User: A lone tryptophan sits on a strand in this site on 50S ribosomal protein L19, from unclassified Elusimicrobiota.

The target, possibly one domain of the protein, is: MHIDIEKLSLEELLELNRRVVRRIDYLHSLKTRVHLDRFEPGDSVSFQSDGHAVRGLVVRVNSKTLSIRTKDAHWNIHPRFVTKLPETGGKAPPVLEELGTKSNKPKQDK

The starting minibinder is: GKEELKRLFTELFELFKKGDAMSAKANEIINKISDLVEGDPELKKFFDSLLNFPGYNPYFFNNPKYEFRILFQ

Computed backbone of the complex, before any changes:
Amino acid sequence: MHIDIEKLSLEELLELNRRVVRRIDYLHSLKTRVHLDRFEPGDSVSFQSDGHAVRGLVVRVNSKTLSIRTKDAHWNIHPRFVTKLPETGGKAPPVLEELGTKSNKPKQDK
Amino acid sequence: GKEELKRLFTELFELFKKGDAMSAKANEIINKISDLVEGDPELKKFFDSLLNFPGYNPYFFNNPKYEFRILFQ
């Protein structure tokens, strides 16, 4: 790369920084789109939080994140952190109360 | 207000720097910020871009910090 940053004025450096950030953000958004395409509303998912697995359902696929409902909270999480759980493809019971009653208590150890 | 939002962003940045982006505390702050920025398109765009960088690399934190300063002048 042939950019001599030591010759740039303060204004030129600030503009270069803005352009670099925008380019990086754009490239990350392309990668995020690929990750998001793996999910759809209703998917069972898990992610790691505070040293333990948290399970939930995808409520919505946003432009850059997944909206996930867990037992205790609503989460907006980048899809890179989220693992799609295997659905057997069989008829899952239409009743979701089983999901809320089966969790082991959180482990305190990380 | 504006002071509350500035405080929440600052707290979130510190969690991201520690690698605690997926903590329950970070999620709580994210939800509070999400509610506060709902009516401000520029701030919402900044916030969405911040959340787009999972695993927050130090140079990305530096760049959003610069934009953060401009937005909260």

What surrounds that tryptophan?

Expert: Target W75 lies near F47, I77 and F81, and the site extends to a helical stretch bearing I24, D25 and H28. The binder meets this surface with a loop and its second, third and fourth helices. Every structure and outcome here reflects how a prediction model sees the interface, and none is a laboratory measurement.

Each step mutates the binder and is compared with the incumbent, the best design so far. Only mutations from a winning step carry forward.

User: What happens with A24L/E67I?

Expert: The predicted effect is negative. Binder A24, in helix 2, hydrogen-bonds through its backbone to target D50, while E67 in helix 4 has no consistent partner. The variant cannot be placed reliably. Leucine may crowd the D50 loop, but either mutation could be responsible.

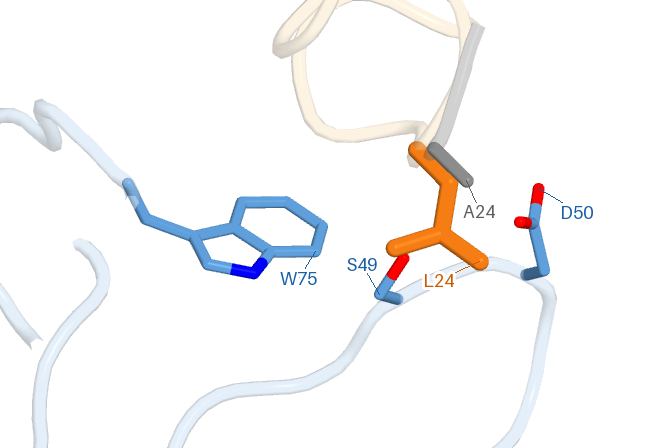
A24L, overlaid on the earlier pose near target S49, D50 and W75, with the old side chain gray, the new one orange and target residues blue. Only one of the repeated predictions is pictured each time, with dashes for its possible hydrogen bonds; the text goes by what most predictions agree on, which may be fewer bonds.

User: And P54A/N63L?

Expert: Predicted binding is much stronger, making this the incumbent. In binder helix 3, P54 rests against target H78 and F81, whereas alanine only grazes F81. In helix 4, the previously unengaged position 63 now sets leucine against target V21. Binder F53 also reaches target V21 and I24. Better nonpolar coverage of the target helix may explain the gain, though the mutations are not separated.

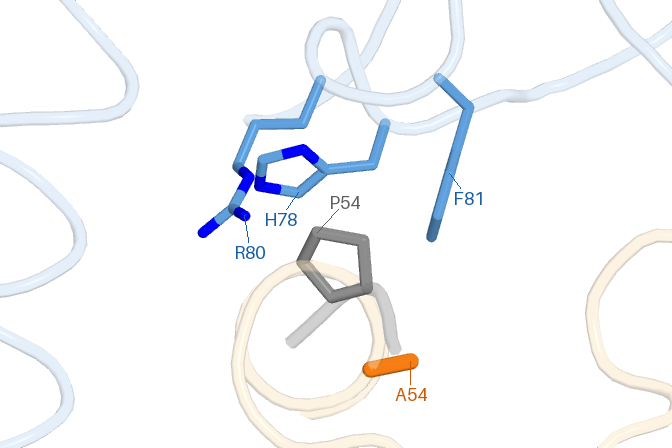
P54A beside target H78, R80 and F81.

User: How does N27L/Y56D fare?

Expert: It underperforms badly in silico. Binder N27, in helix 2, hydrogen-bonds to the target's H74 backbone and lies against W75. Binder Y56, in a loop, nestles among target H28, K31, H78 and R80 and hydrogen-bonds to T32. No dependable pose emerges for the variant. Leucine lacks the amide and aspartate lacks the ring, so either loss could matter.

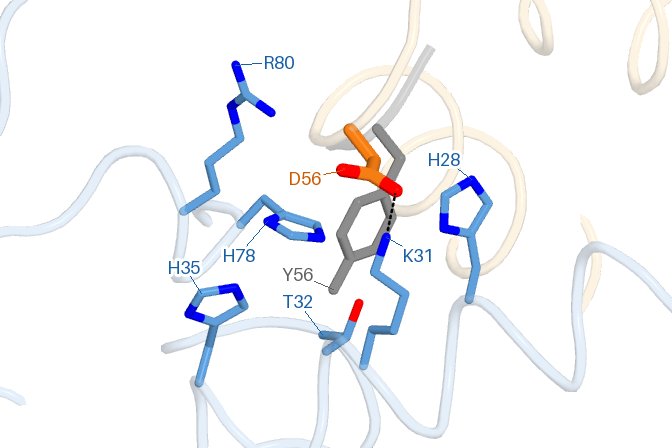
Y56D amid target H28, K31, T32, H35, H78 and R80.

User: What about S34Y/Y56N?

Expert: The pair is expected to reduce affinity sharply. In binder helix 2, tyrosine at 34 turns a glancing touch on target N76 into real packing. Asparagine at 56 still meets target H28 and hydrogen-bonds to T32 and H78, but no longer packs against K31 or R80. Losing the ring's breadth is a plausible cause, although S34Y may contribute.

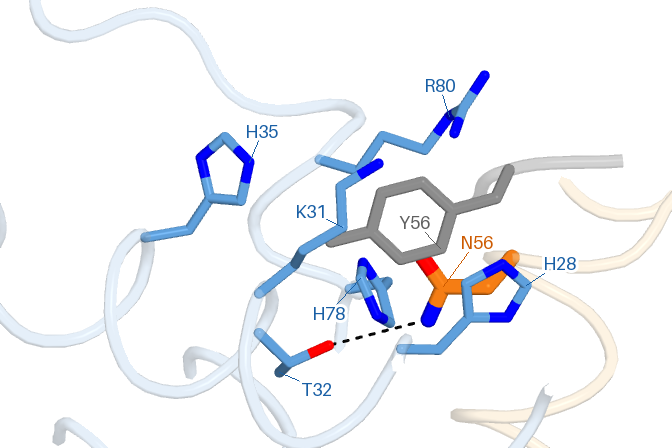
Y56N with target H28, K31, T32, H35, H78 and R80.

User: What does S49I do to the binder?

Expert: Its predicted effect is positive, and it joins the incumbent. Binder S49, in helix 3, hydrogen-bonds to target D25. Isoleucine leans against that aspartate instead, while binder N52 takes up hydrogen bonding to its side chain and backbone. Binder F60 gains target H28, though L63 leaves target V21. A nonpolar group beside an acid appears workable here, perhaps because a neighbor satisfies the carboxylate.

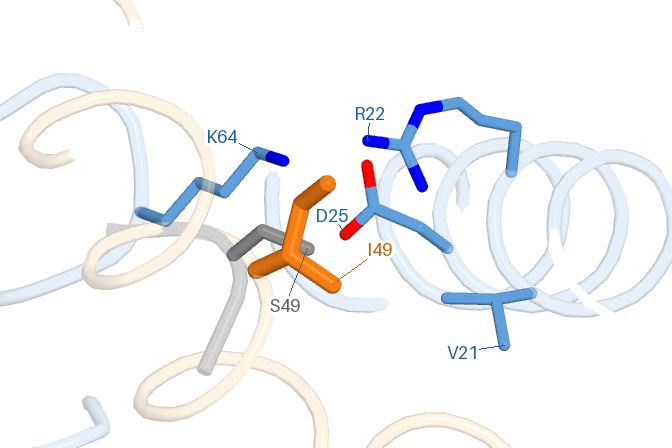
S49I near target V21, R22, D25 and K64.

User: Where does F60P/P64Y land?

Expert: Predicted binding is weaker. Both positions lie in binder helix 4. F60 covers target I24 and H28, and proline keeps neither contact. Tyrosine at 64 meets target V21, as the original proline does. The pair seems to surrender aromatic packing without adding a partner at either position, and the new proline may also disturb the helix.

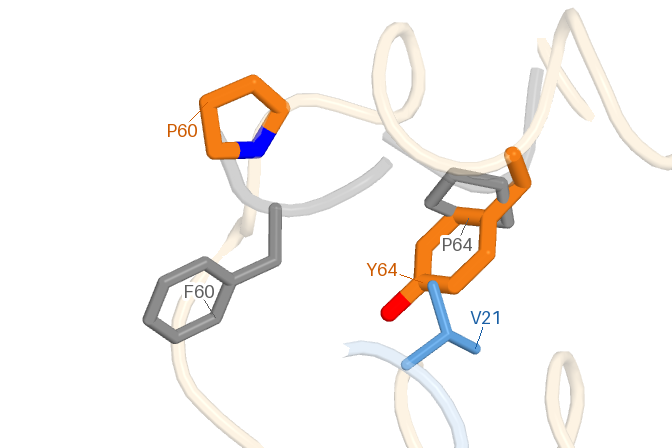
F60P/P64Y near target V21, with the old binder overlaid on the new pose.

User: And S23L/L63N?

Expert: The predicted effect is strongly negative, and the variant's placement is uncertain. In the incumbent, binder loop residue S23 brushes target S49, D50 and W75, while binder L63 makes a backbone hydrogen bond to target N17. Leucine may be too bulky at 23, but L63N also undoes half of an earlier winning pair, so the cause stays open.

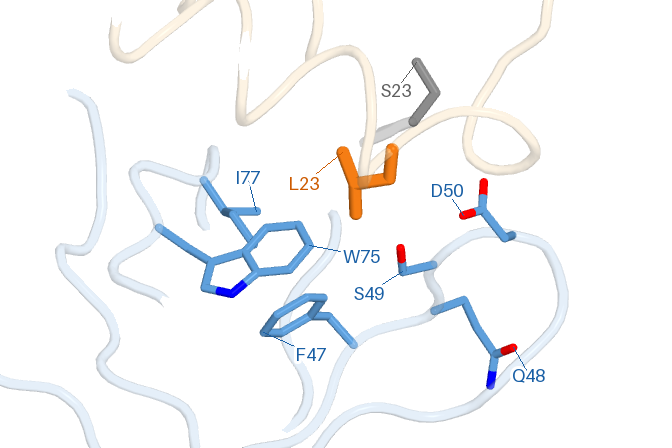
S23L near target F47, Q48, S49, D50, W75 and I77.

User: How about M22T/Y66I?

Expert: It outperforms by a wide margin in silico and becomes the incumbent. Binder loop residue M22 touches target F47, I77 and F81. Threonine gives up F47, retains the others along with a backbone bond to target S49, and adds a hydrogen bond to the target's Q48 backbone. Its methyl and hydroxyl plausibly suit a strand edge beside nonpolar residues.

In binder helix 4, I66 settles against target N17, which tyrosine only skims. Binder A21 also gains target F81, and binder I49 gains target R22. Neither mutation can take the credit alone.

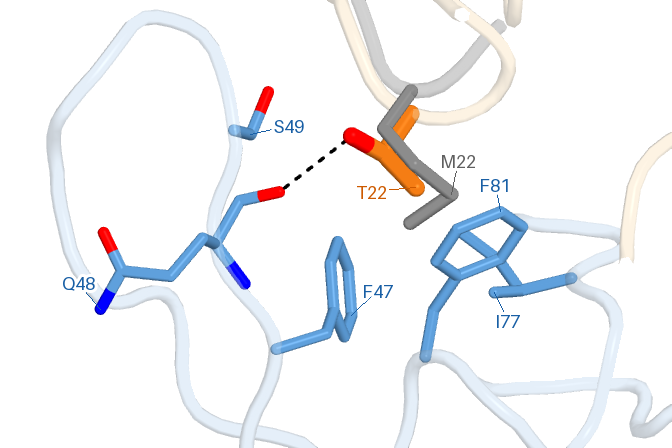
M22T beside target F47, Q48, S49, I77 and F81.

User: What comes of Y56E?

Expert: Predicted binding is far weaker. Glutamate still touches target H28 and H78 and hydrogen-bonds to T32 and H78, but loses the tyrosine's packing against K31 and R80. Neither basic residue forms a salt bridge with it. This single mutation suggests that the pocket favors a broad aromatic surface over a complementary charge.

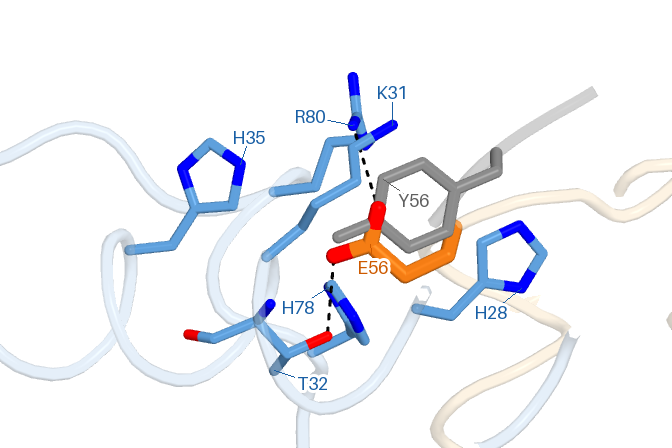
Y56E among target H28, K31, T32, H35, H78 and R80.

User: And A24S/Y56N?

Expert: This combination is expected to reduce affinity. Serine at binder position 24 keeps the backbone bond to target D50 and adds hydrogen bonds to D50 and S49. Asparagine at 56 again bonds to target T32 and H78 while leaving K31 and R80. The extra polar contacts apparently cannot replace the ring, though serine's own effect is unresolved.

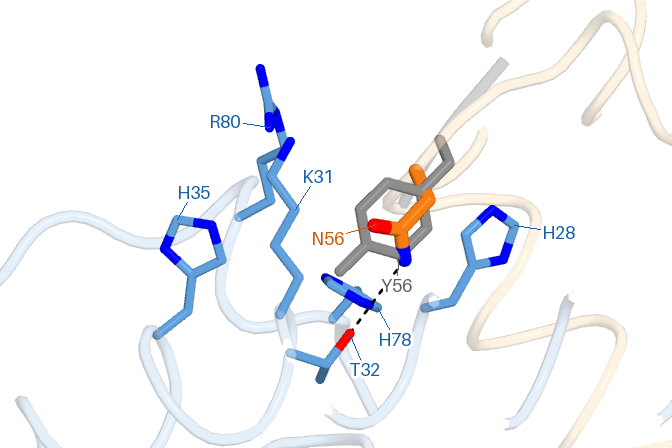
Y56N alongside target H28, K31, T32, H35, H78 and R80.

User: What does T22G do?

Expert: It underperforms heavily in silico. Glycine preserves the backbone bond to target S49 but loses threonine's bond to target Q48 and its packing against I77 and F81. Binder A21 leaves F81 too. The side chain evidently matters, and glycine may also loosen the loop.

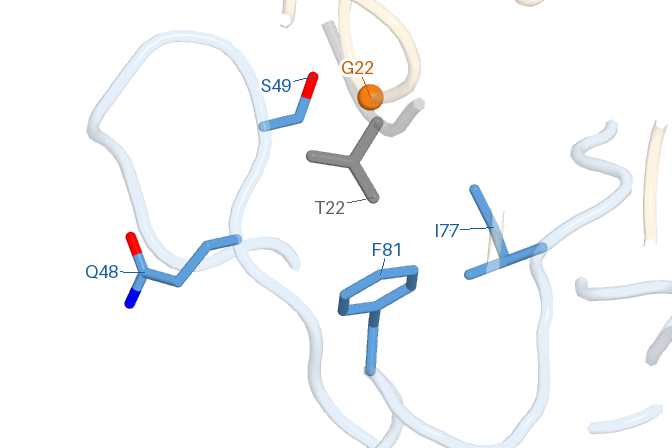
T22G near target Q48, S49, I77 and F81.

User: What is the outcome of N27Y?

Expert: A large negative effect is predicted, with no trustworthy pose. Binder N27 normally lies against target W75 while bonding to the H74 backbone. Tyrosine probably cannot reproduce that short polar reach, and it needs much more room.

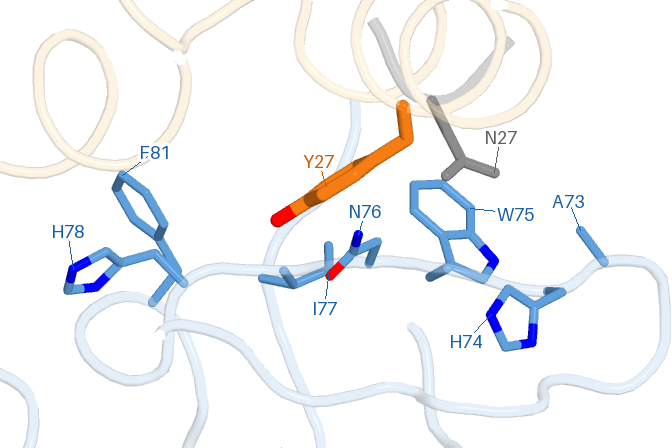
N27Y, overlaid on the earlier pose, with target A73, H74, W75, N76, I77, H78 and F81.

User: And N27G?

Expert: Here too, predicted binding is much weaker and the pose is unresolved. Glycine has no side chain to bond to target H74 or cover W75, and it can destabilize a helix. Excess bulk therefore seems insufficient to explain this position's sensitivity.

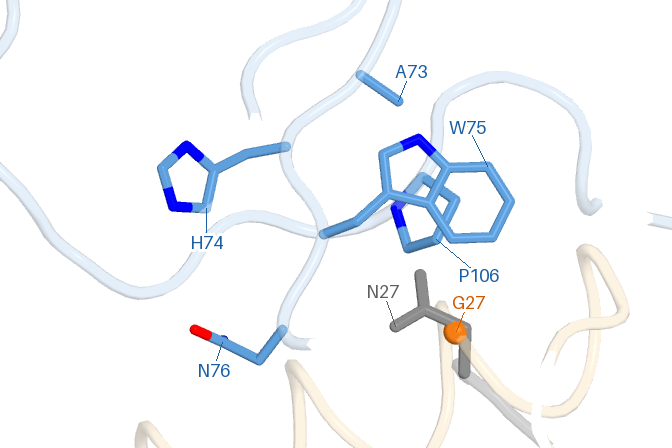
N27G near target A73, H74, W75, N76 and P106.

User: How does N27F/F60Y compare?

Expert: It is expected to reduce affinity substantially. Phenylalanine at binder position 27 contacts target F47, W75 and I77 but gives up the H74 bond. Tyrosine at 60 loses the hold on target I24 and H28. Either could hurt, though a missing amide is common to every replacement tried at 27.

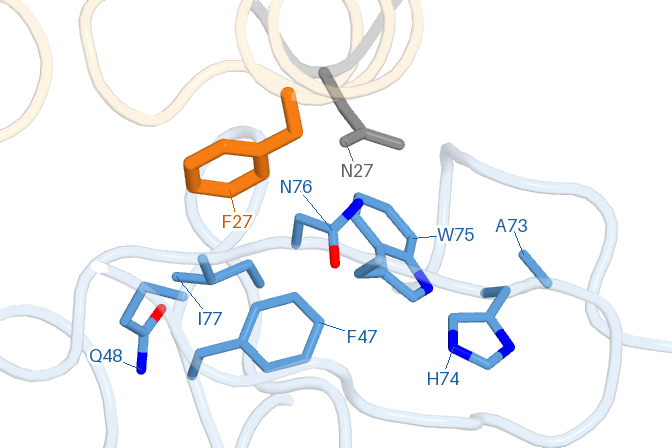
N27F with target F47, Q48, A73, H74, W75, N76 and I77.

User: What about F53R?

Expert: The predicted effect is steeply negative. Binder F53, in helix 3, spans target V21, I24 and D25. Arginine trades that packing for a salt bridge to D25, and binder I49 loses its contacts with target R22 and D25. The ion pair seems a poor exchange for covering the nonpolar patch.

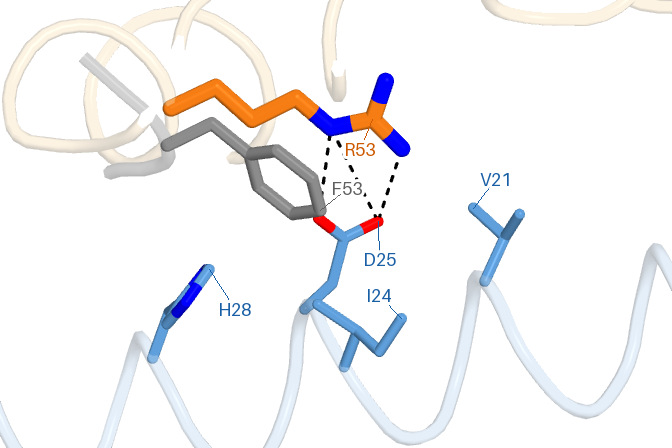
F53R beside target V21, I24, D25 and H28.

User: And G55N?

Expert: It markedly underperforms the incumbent in silico. Binder G55, in helix 3, makes a backbone hydrogen bond to target R80. Asparagine keeps it and adds contact with target H78, but binder N52 loses its bonds to H78, and binder L51 leaves target T65. The added side chain may push this stretch out of alignment.

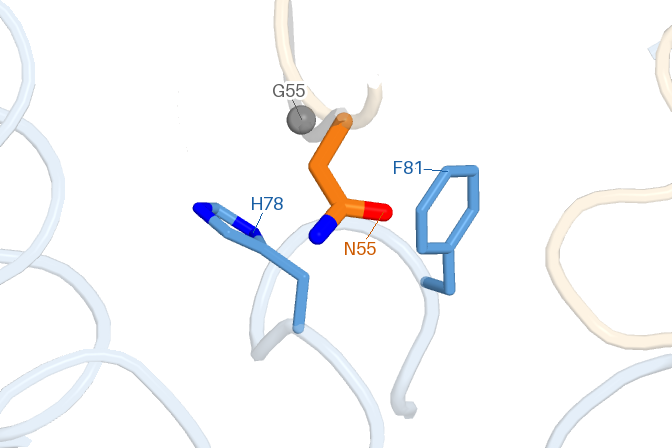
G55N near target H78 and F81.

User: Which design comes out best overall?

Expert: The one carrying M22T/S49I/P54A/N63L/Y66I. Its modelled interface is confident, and its predicted binding is far stronger than the starting design's.

Its sequence is: GKEELKRLFTELFELFKKGDATSAKANEIINKISDLVEGDPELKKFFDILLNFAGYNPYFFNLPKIEFRILFQ

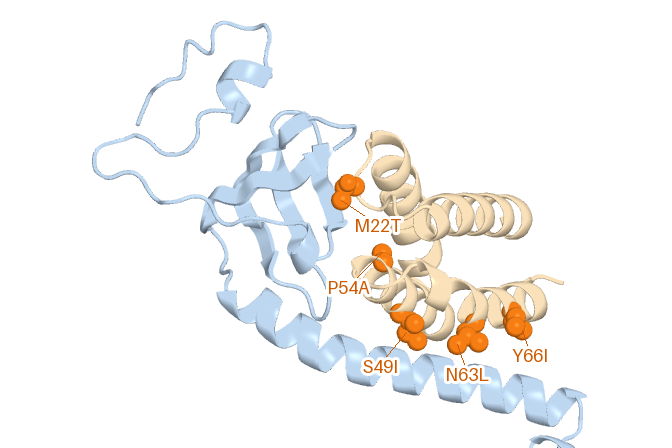
The whole final complex, with the target pale blue, the binder pale orange and side chains that differ from the start as orange spheres.

User: So what does this target want from a binder?

Expert: The predictions favor compact polar side chains along the target's strands. Binder T22 bonds to the target's Q48 backbone while covering I77 and F81, and binder N27 bonds to the H74 backbone beside W75.

Along the target's helical face, they favor nonpolar coverage: binder F53 over target V21 and I24, binder I49 against target R22 and D25, and, on evidence from paired mutations, binder F60 over target I24 and H28. Binder Y56 fills the pocket among target H28, K31, H78 and R80, while binder N52 supplies hydrogen bonds to target D25, T32 and H78. Binder A54, L63 and I66 are worth keeping, though their individual contributions are unknown.

The predictions argue against stripping the side chain from binder position 22, replacing the amide at 27, crowding the glycine at 55, or exchanging the rings at 53 and 56 for charged groups, even when new hydrogen bonds or a salt bridge appear.